# Fitting a nanobody to a greasy helix ringed with arginines

The site on this bacterial DUF5615 domain-containing protein posed a mixed chemical problem. A helix displayed leucines, an isoleucine and a valine, a neighbouring strand offered backbone hydrogen bonds, and positively charged side chains bordered both. A binder had to cover the nonpolar surface while accommodating the polar groups around it.

Target sequence: MKFKIDENLPIELVNILQKAGYDAVSVLEESLRGCSDDMIVSVCKDEDRVLITLDTDFADICNYPPQKLPGIMVLRLRRYDKNHILKVVQRLILLLSVRPLKSRLWIVEETRVRIRE

Starting nanobody (VHH): QVQLQESGGGLVQAGGSLRLSCAASGTSFKIDAEGWYRQAPGKEREFVAAIGPGGRKVYADSVKGRFTISRDNAKNTVYLQMNSLKPEDTAVYYCAVGVEDEDEDVVDLYWGQGTQVTVSS

Co-folded model of the target and the binder:
Amino acid sequence: MKFKIDENLPIELVNILQKAGYDAVSVLEESLRGCSDDMIVSVCKDEDRVLITLDTDFADICNYPPQKLPGIMVLRLRRYDKNHILKVVQRLILLLSVRPLKSRLWIVEETRVRIRE
Amino acid sequence: QVQLQESGGGLVQAGGSLRLSCAASGTSFKIDAEGWYRQAPGKEREFVAAIGPGGRKVYADSVKGRFTISRDNAKNTVYLQMNSLKPEDTAVYYCAVGVEDEDEDVVDLYWGQGTQVTVSS
Repeated sequence: MKFKIDENLPIELVNILQKAGYDAVSVLEESLRGCSDDMIVSVCKDEDRVLITLDTDFADICNYPPQKLPGIMVLRLRRYDKNHILKVVQRLILLLSVRPLKSRLWIVEETRVRIRE
Repeated sequence: QVQLQESGGGLVQAGGSLRLSCAASGTSFKIDAEGWYRQAPGKEREFVAAIGPGGRKVYADSVKGRFTISRDNAKNTVYLQMNSLKPEDTAVYYCAVGVEDEDEDVVDLYWGQGTQVTVSS
């Protein structure tokens, strides 16, 4: 499973996912900074990468139907400091390991994941 | 709620082996995922291994080929067999589970209390 880490997320997420055996890249490591939401989605589709983002606009299934995409993970947390985000994503690896994310929307909270299609 | 009981930690010399166990108990729950994390002193908790309901196994790169996760469905117990242990494997090891709600569209995540593994050189 391959991931694209949105620009407003810590780049350290790439390392966490890579240590767990996933292919992950960040928008920050590419010439994609500041590009539109539609452009990021198009790149994720072309690269067959699940988008990880803080932007709740991507949770709108009318605008971003997950069935037409590789998958979307939206972090909806109580706090957005770097260490908190990293701890939440580290915890998620348990589910990523065994649960298909392809063409699904995951809404991630601190101790809970909601899965939509 | 789900309750998790880890056991099998201890002190072992480098090159040795340990087997960790995690028994899950509680009222009415459906386990979606089971696994192990570890936290070394002064470091963040990190993923080690997971097993899914269909028996699919996943390992962190640092433990591949040395650690094996397995499950005994009759005992509701997950195991972590740790071989060729190194001093850098020294950590508190935590059992973790994902539990599905009735709708299967929500998964709650739980931790155990942890068991200490110390690998001496």

Residues are numbered sequentially along each chain, without an antibody numbering scheme. Every structure and effect described here was computed rather than measured.

In the starting model, the nanobody's framework residues Tyr37, Phe47 and Trp111 lay against the target helix around Arg91, Ile93 and Leu94. CDR2 reached the target's Ser97, and CDR3 paired with the target's backbone from Thr111 to Ile115. Each variant was made from the current lead, the best design up to that point, and compared with it.

## CDR3 and the ends of the helix

Leu109→Ile, in CDR3, was predicted to leave the stability of the complex about the same. Leucine had touched the target's Arg91, Leu95 and Thr111, and its backbone had bonded to Arg91 and Thr111. Isoleucine kept only the Leu95 contact and the backbone bond to Thr111, which suggested that the lost contacts contributed little. The starting design remained the lead.

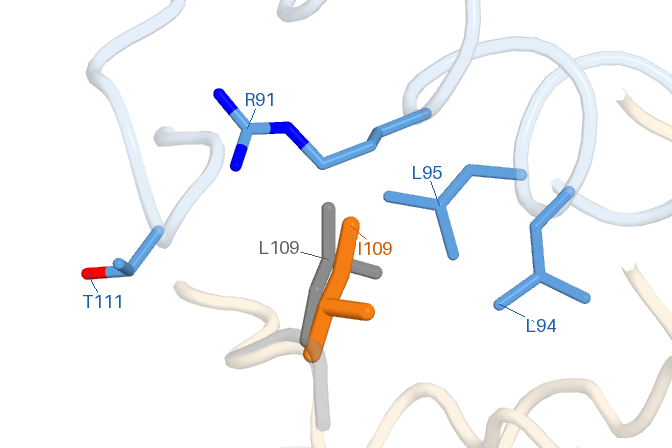
Leu109→Ile beside the target's Arg91, Leu94, Leu95 and Thr111, with the old side chain in gray, the new one in orange and target residues in blue. Dashes in these pictures mark polar contacts in a single prediction; the text goes by what most predictions agree on, which may be fewer bonds.

Val58→Asn, in CDR2, was predicted to stabilize the complex. Valine had simply rested against the target's Ser97, whereas asparagine kept that contact and added a hydrogen bond to the target's Tyr22. The binder's Phe47 also gained a backbone hydrogen bond to the target's Gln90. An amide can both donate and accept hydrogen bonds, so it probably suited this polar rim better. This variant became the lead.

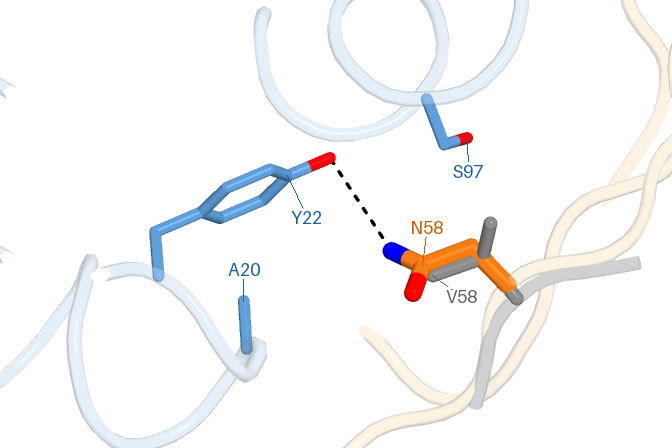
Val58→Asn near the target's Ala20, Tyr22 and Ser97.

Asp32→Ile in CDR1 and Val107→Arg in CDR3 together brought a predicted stabilization. Position 32 exchanged a salt bridge with the target's Arg99 for nonpolar contact with the same residue. Val107 had leaned on the target's Leu95 and bonded to the backbone of Val113, but arginine only grazed the target's Thr111 and Arg112.

CDR3 appeared to have slid by one residue. The binder's Val106 took over the role of Val107, Asp108 replaced Leu109 as the backbone partner of the target's Thr111, and Asp105 gained a salt bridge to the target's Arg112. Neither edit could be credited alone, and both were carried forward.

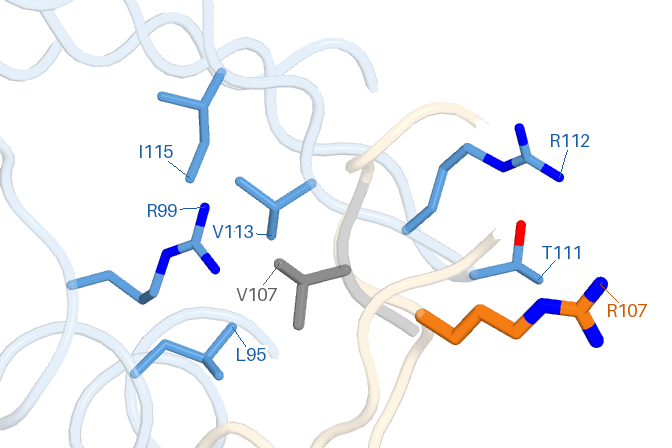
Val107→Arg with the target's Leu95, Thr111, Arg112 and Val113.

## The surface facing the target's Leu94

Ala96→Gly, at the base of CDR3, was predicted to destabilize the complex. Both residues made only marginal contact with the target's Leu94. Elsewhere, the binder's Asp108 lost its salt bridge to the target's Arg91, and Phe47 lost its bond to the target's Gln90. Alanine may have helped set the shape of the loop, which flexible glycine would do less well. Ala96 stayed.

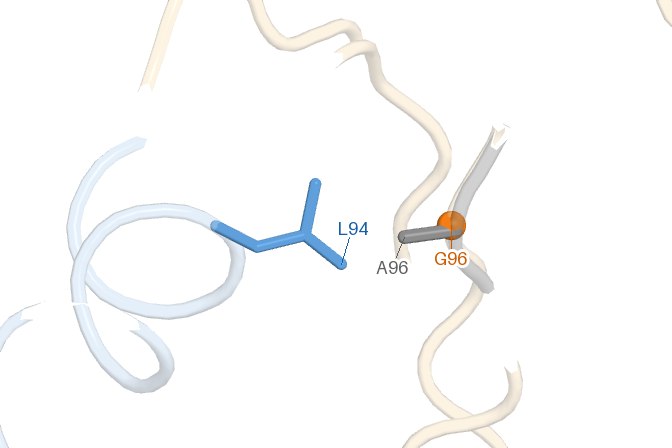
Ala96→Gly next to the target's Leu94.

Glu34→Arg, in CDR1, made no appreciable difference to predicted stability. Each side chain merely brushed the target's Leu94, and neither had a charged partner on the target. That probably explained why reversing the charge mattered so little, and the lead was unchanged.

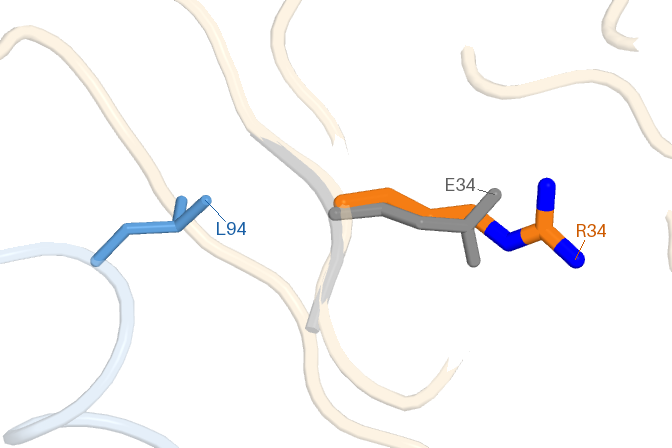
Glu34→Arg next to the target's Leu94.

Combining Glu34→Ile with Asn58→Leu destabilized the modelled complex. Ile34 was as remote from the target's Leu94 as glutamate had been. In the current lead, Asn58 hydrogen-bonded to the target's Ser97 and the backbone of Ala20, while leucine could only lie against the target's Tyr22 and Ser97. Losing those bonds was the likelier cause, although the edits were not separated. Both were dropped.

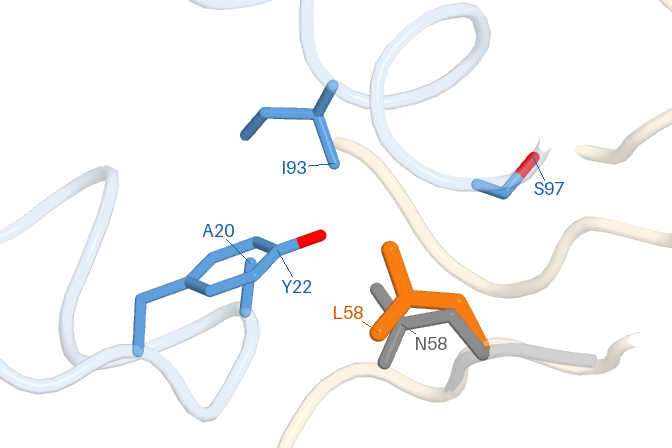
Asn58→Leu among the target's Ala20, Tyr22, Ile93 and Ser97.

A variant with Gly35→Ala in CDR1, Asn58→Leu and Val106→Phe was predicted to destabilize the complex severely. Alanine pressed on the target's Leu94, which glycine had hardly reached, while the binder's Tyr37 and Phe47 lost their packing against it. Leu58 again gave up the rim hydrogen bonds. Phe106 kept valine's contacts and added packing with the target's Val113. The new methyl group at 35 may have crowded the helix away from the framework, but the blame could not be apportioned. None of these edits was kept.

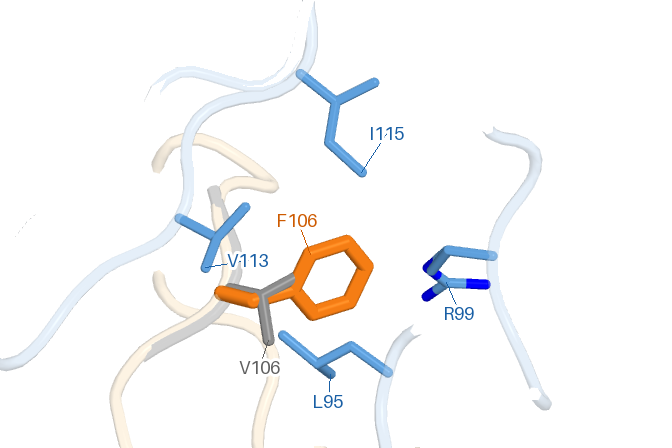
Val106→Phe with the target's Leu95, Arg99, Val113 and Ile115.

## The target's strand and the adjoining helix

For Gly52→Glu in CDR2, combined with Val106→Leu and Asp108→Tyr, the prediction was a less stable complex. Glu52 came up against the target's Val98, a nonpolar neighbour for a carboxylate, where glycine had made little contact. Leu106 extended valine's reach to the target's Arg99 and Ile115. Tyr108 kept the backbone bond to the target's Thr111 but lost aspartate's packing there and its salt bridge to Arg91. The binder's Asp105 also lost its bridge to the target's Arg112. No single cause stood out, and the variant was set aside.

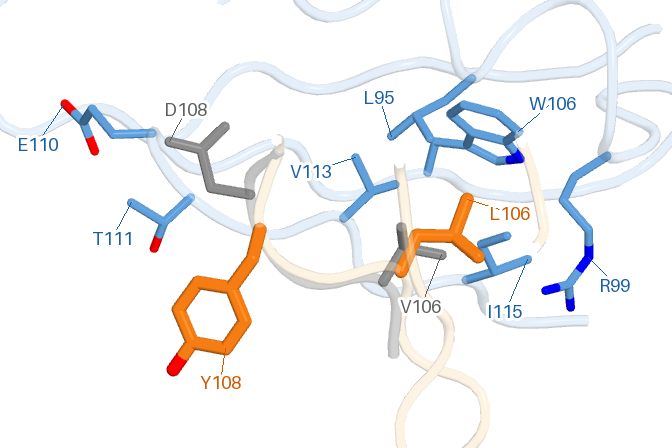
Val106→Leu and Asp108→Tyr with the target's Leu95, Arg99, Thr111, Val113 and Ile115.

With Val106→Ile alone, predicted stability held roughly steady. Isoleucine preserved the contact with the target's Leu95 and the backbone bond to Val113, and it also reached Ile115. Both side chains are β-branched and suit an extended strand, and the extra carbon apparently added little. The lead kept valine.

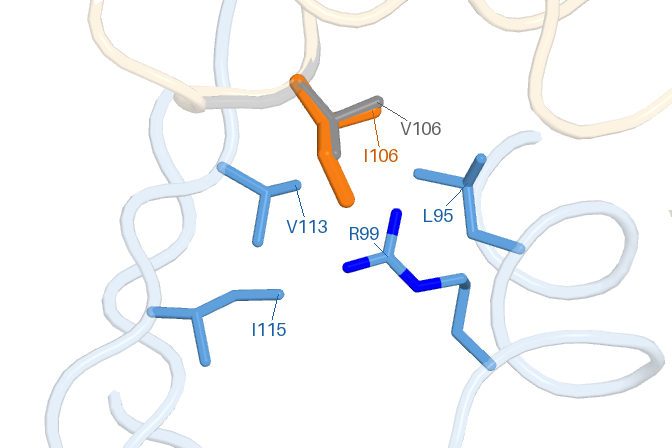
Val106→Ile with the target's Leu95, Arg99, Val113 and Ile115.

Gly35→Leu, Asn58→Lys and Asp105→Glu together were predicted to destabilize the complex greatly. The variant could not be placed reliably on the target, so its contacts were unknown. In the lead, Gly35 sat near the target's Leu94, Asn58 bonded to the rim, and Asp105 formed salt bridges with the target's Arg112 and Arg116. Bulk at 35 was one plausible cause among these changes, and all were discarded.

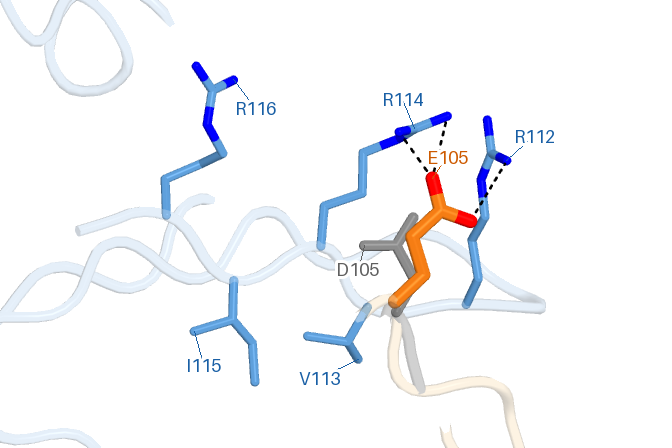
Asp105→Glu beside the target's strand from Arg112 to Arg116.

Ala96→Thr lowered the predicted stability of the complex. Threonine made fuller contact with the target's Leu94 than alanine had, but the binder's Phe47 lost its own contact there. The bond from the binder's Asn58 to the target's Ser97 also disappeared, as did the bridge from Asp108 to the target's Arg91. Since a smaller and a larger residue had both fared worse, alanine seemed to be the right size, and it was retained.

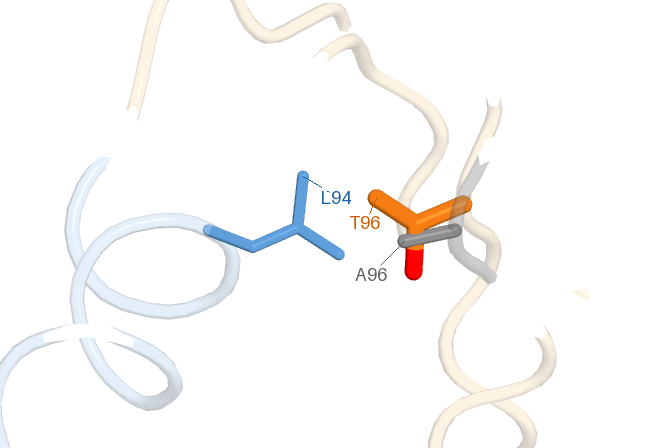
Ala96→Thr next to the target's Leu94.

The CDR3 edits Val106→Ile, Asp108→Leu and Leu109→Asn were jointly predicted to stabilize the complex. Ile106 again reached the target's Ile115. Leu108 gave up the salt bridge to the target's Arg91 and settled against Leu95, keeping its backbone bond to Thr111. Asn109 replaced leucine's packing against the target's Arg91 and Leu94 with a hydrogen bond to the Arg91 backbone.

Positions 108 and 109 had in effect swapped polar and nonpolar roles, which may have matched the shifted strand better. The gain came even though the binder's Arg107 moved close to the target's like-charged Arg112. This variant became the lead.

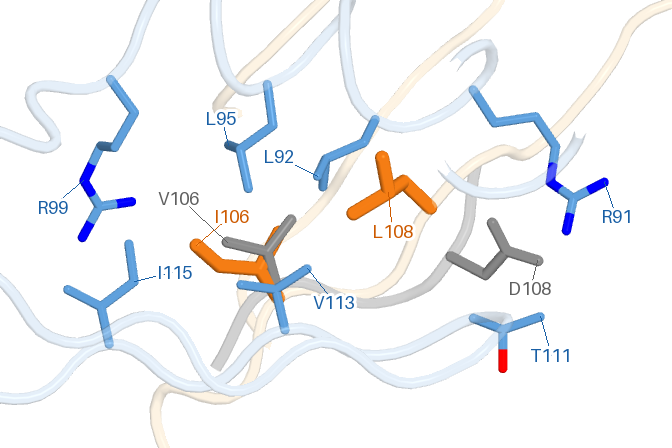
Val106→Ile and Asp108→Leu with the target's Arg91, Leu95, Thr111, Val113 and Ile115.

Asp105→Glu on its own was predicted to be about neutral. Aspartate had formed salt bridges with the target's Arg112 and Arg114, while glutamate kept the Arg112 bridge and still touched Arg114. Either acid seemed adequate beside these arginines, which also made this edit an unlikely cause of its earlier variant's large decline. Asp105 stayed.

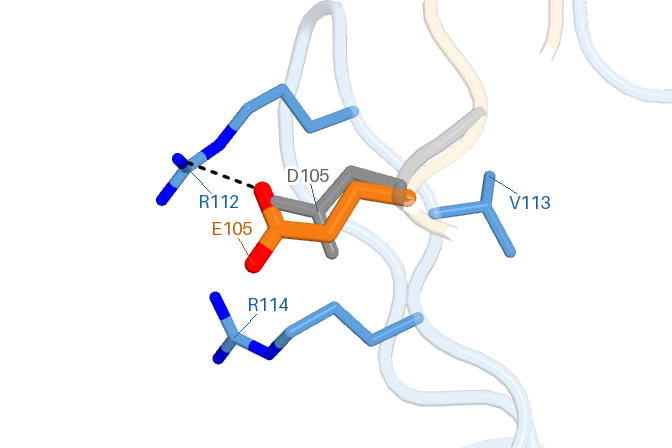
Asp105→Glu with the target's Arg112, Val113 and Arg114.

Asn109→Leu, a return to the starting residue, was predicted to destabilize the complex. Leucine regained contact with the target's Arg91 and Leu94 but could not make asparagine's hydrogen bond to the Arg91 backbone. This single edit showed that asparagine mattered in the current lead, probably through that bond, and Asn109 was kept.

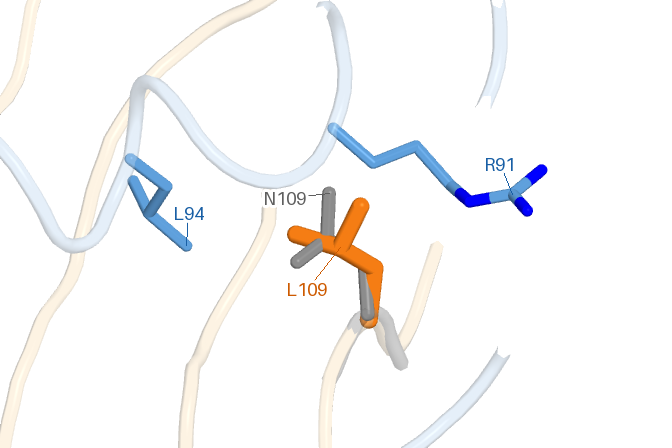
Asn109→Leu beside the target's Arg91 and Leu94.

## CDR1 against the helix

Gly35→Lys caused a large predicted destabilization. No trustworthy binding arrangement emerged, so there were no new contacts to inspect. Glycine had lain just beside the target's Leu94, where a long, charged side chain would probably be both crowded and cut off from water. Every variant with a side chain at 35 had fared far worse, and this one isolated the position. Glycine remained.

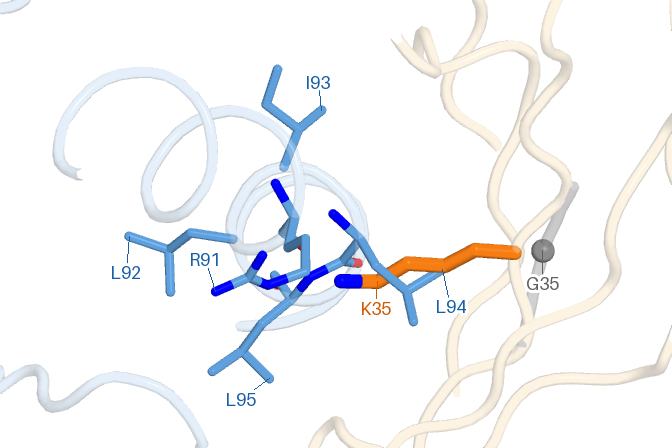
Gly35→Lys, laid onto the earlier design's pose, with the target's helix from Arg91 to Leu95.

Ile32→Val paired with Ala33→Met was predicted to destabilize the complex sharply. Position 32 had only slight contact with the target before and after. Methionine spread from alanine's contact with the target's Leu94 onto Leu95 and Val98. Meanwhile, the binder's Arg56 lost the target's Val98, Ile106 lost the target's Ile115, and Asn109 lost its bond to the target's Arg91. Methionine may have wedged the neighbouring loops out of place, though it was not tested alone. Neither edit was adopted.

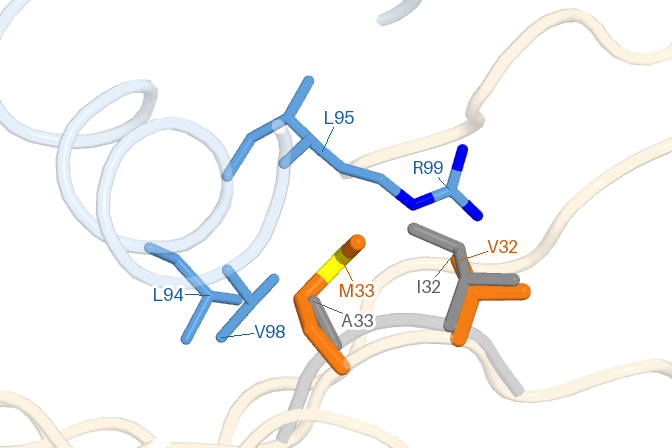
Ala33→Met and Ile32→Val with the target's Leu94, Leu95, Val98 and Arg99.

## The assembled interface

The best design carried Asp32→Ile, Val58→Asn, Val106→Ile, Val107→Arg, Asp108→Leu and Leu109→Asn. It was predicted to form a far more stable complex than the starting nanobody, and its interface was modelled with confidence.

Final sequence: QVQLQESGGGLVQAGGSLRLSCAASGTSFKIIAEGWYRQAPGKEREFVAAIGPGGRKNYADSVKGRFTISRDNAKNTVYLQMNSLKPEDTAVYYCAVGVEDEDEDIRLNYWGQGTQVTVSS

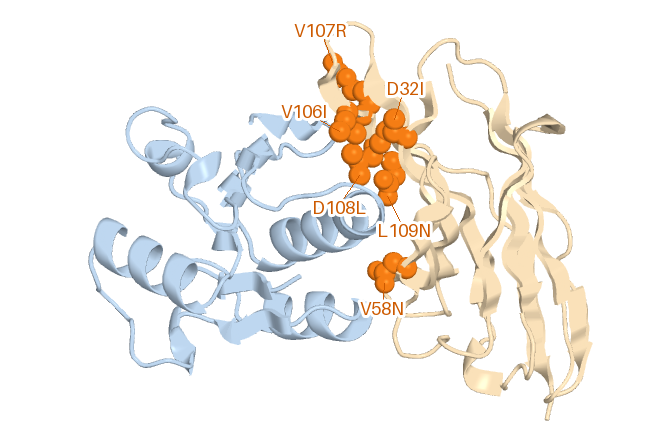
The whole final complex, with the target in pale blue, the binder in pale orange and side chains that differ from the start as orange spheres.

## What this target wants

The predictions favored a close, uncrowded fit over the target helix. The binder's Tyr37, Phe47 and Trp111 covered the helix throughout the move from starting to final design, although they were never varied. Nearby, the preferred residues were small: glycine at 35, alanine at 96 and, less certainly, alanine at 33.

Along the target's strand, the favored CDR3 had aliphatic residues at 106 and 108, which covered the target's Leu95 while their backbones paired with Val113 and Thr111. Either acid at 105 could meet the target's Arg112. The binder's Ile32 and Arg107 were supported only as a pair.

The clearest single-residue preferences were for asparagine at 58, facing the target's Ala20 and Ser97, and at 109, facing the backbone of the target's Arg91. The predictions argued against nonpolar replacements for these amides, and most strongly against added bulk opposite the target's Leu94, where new contacts repeatedly came at the expense of existing ones.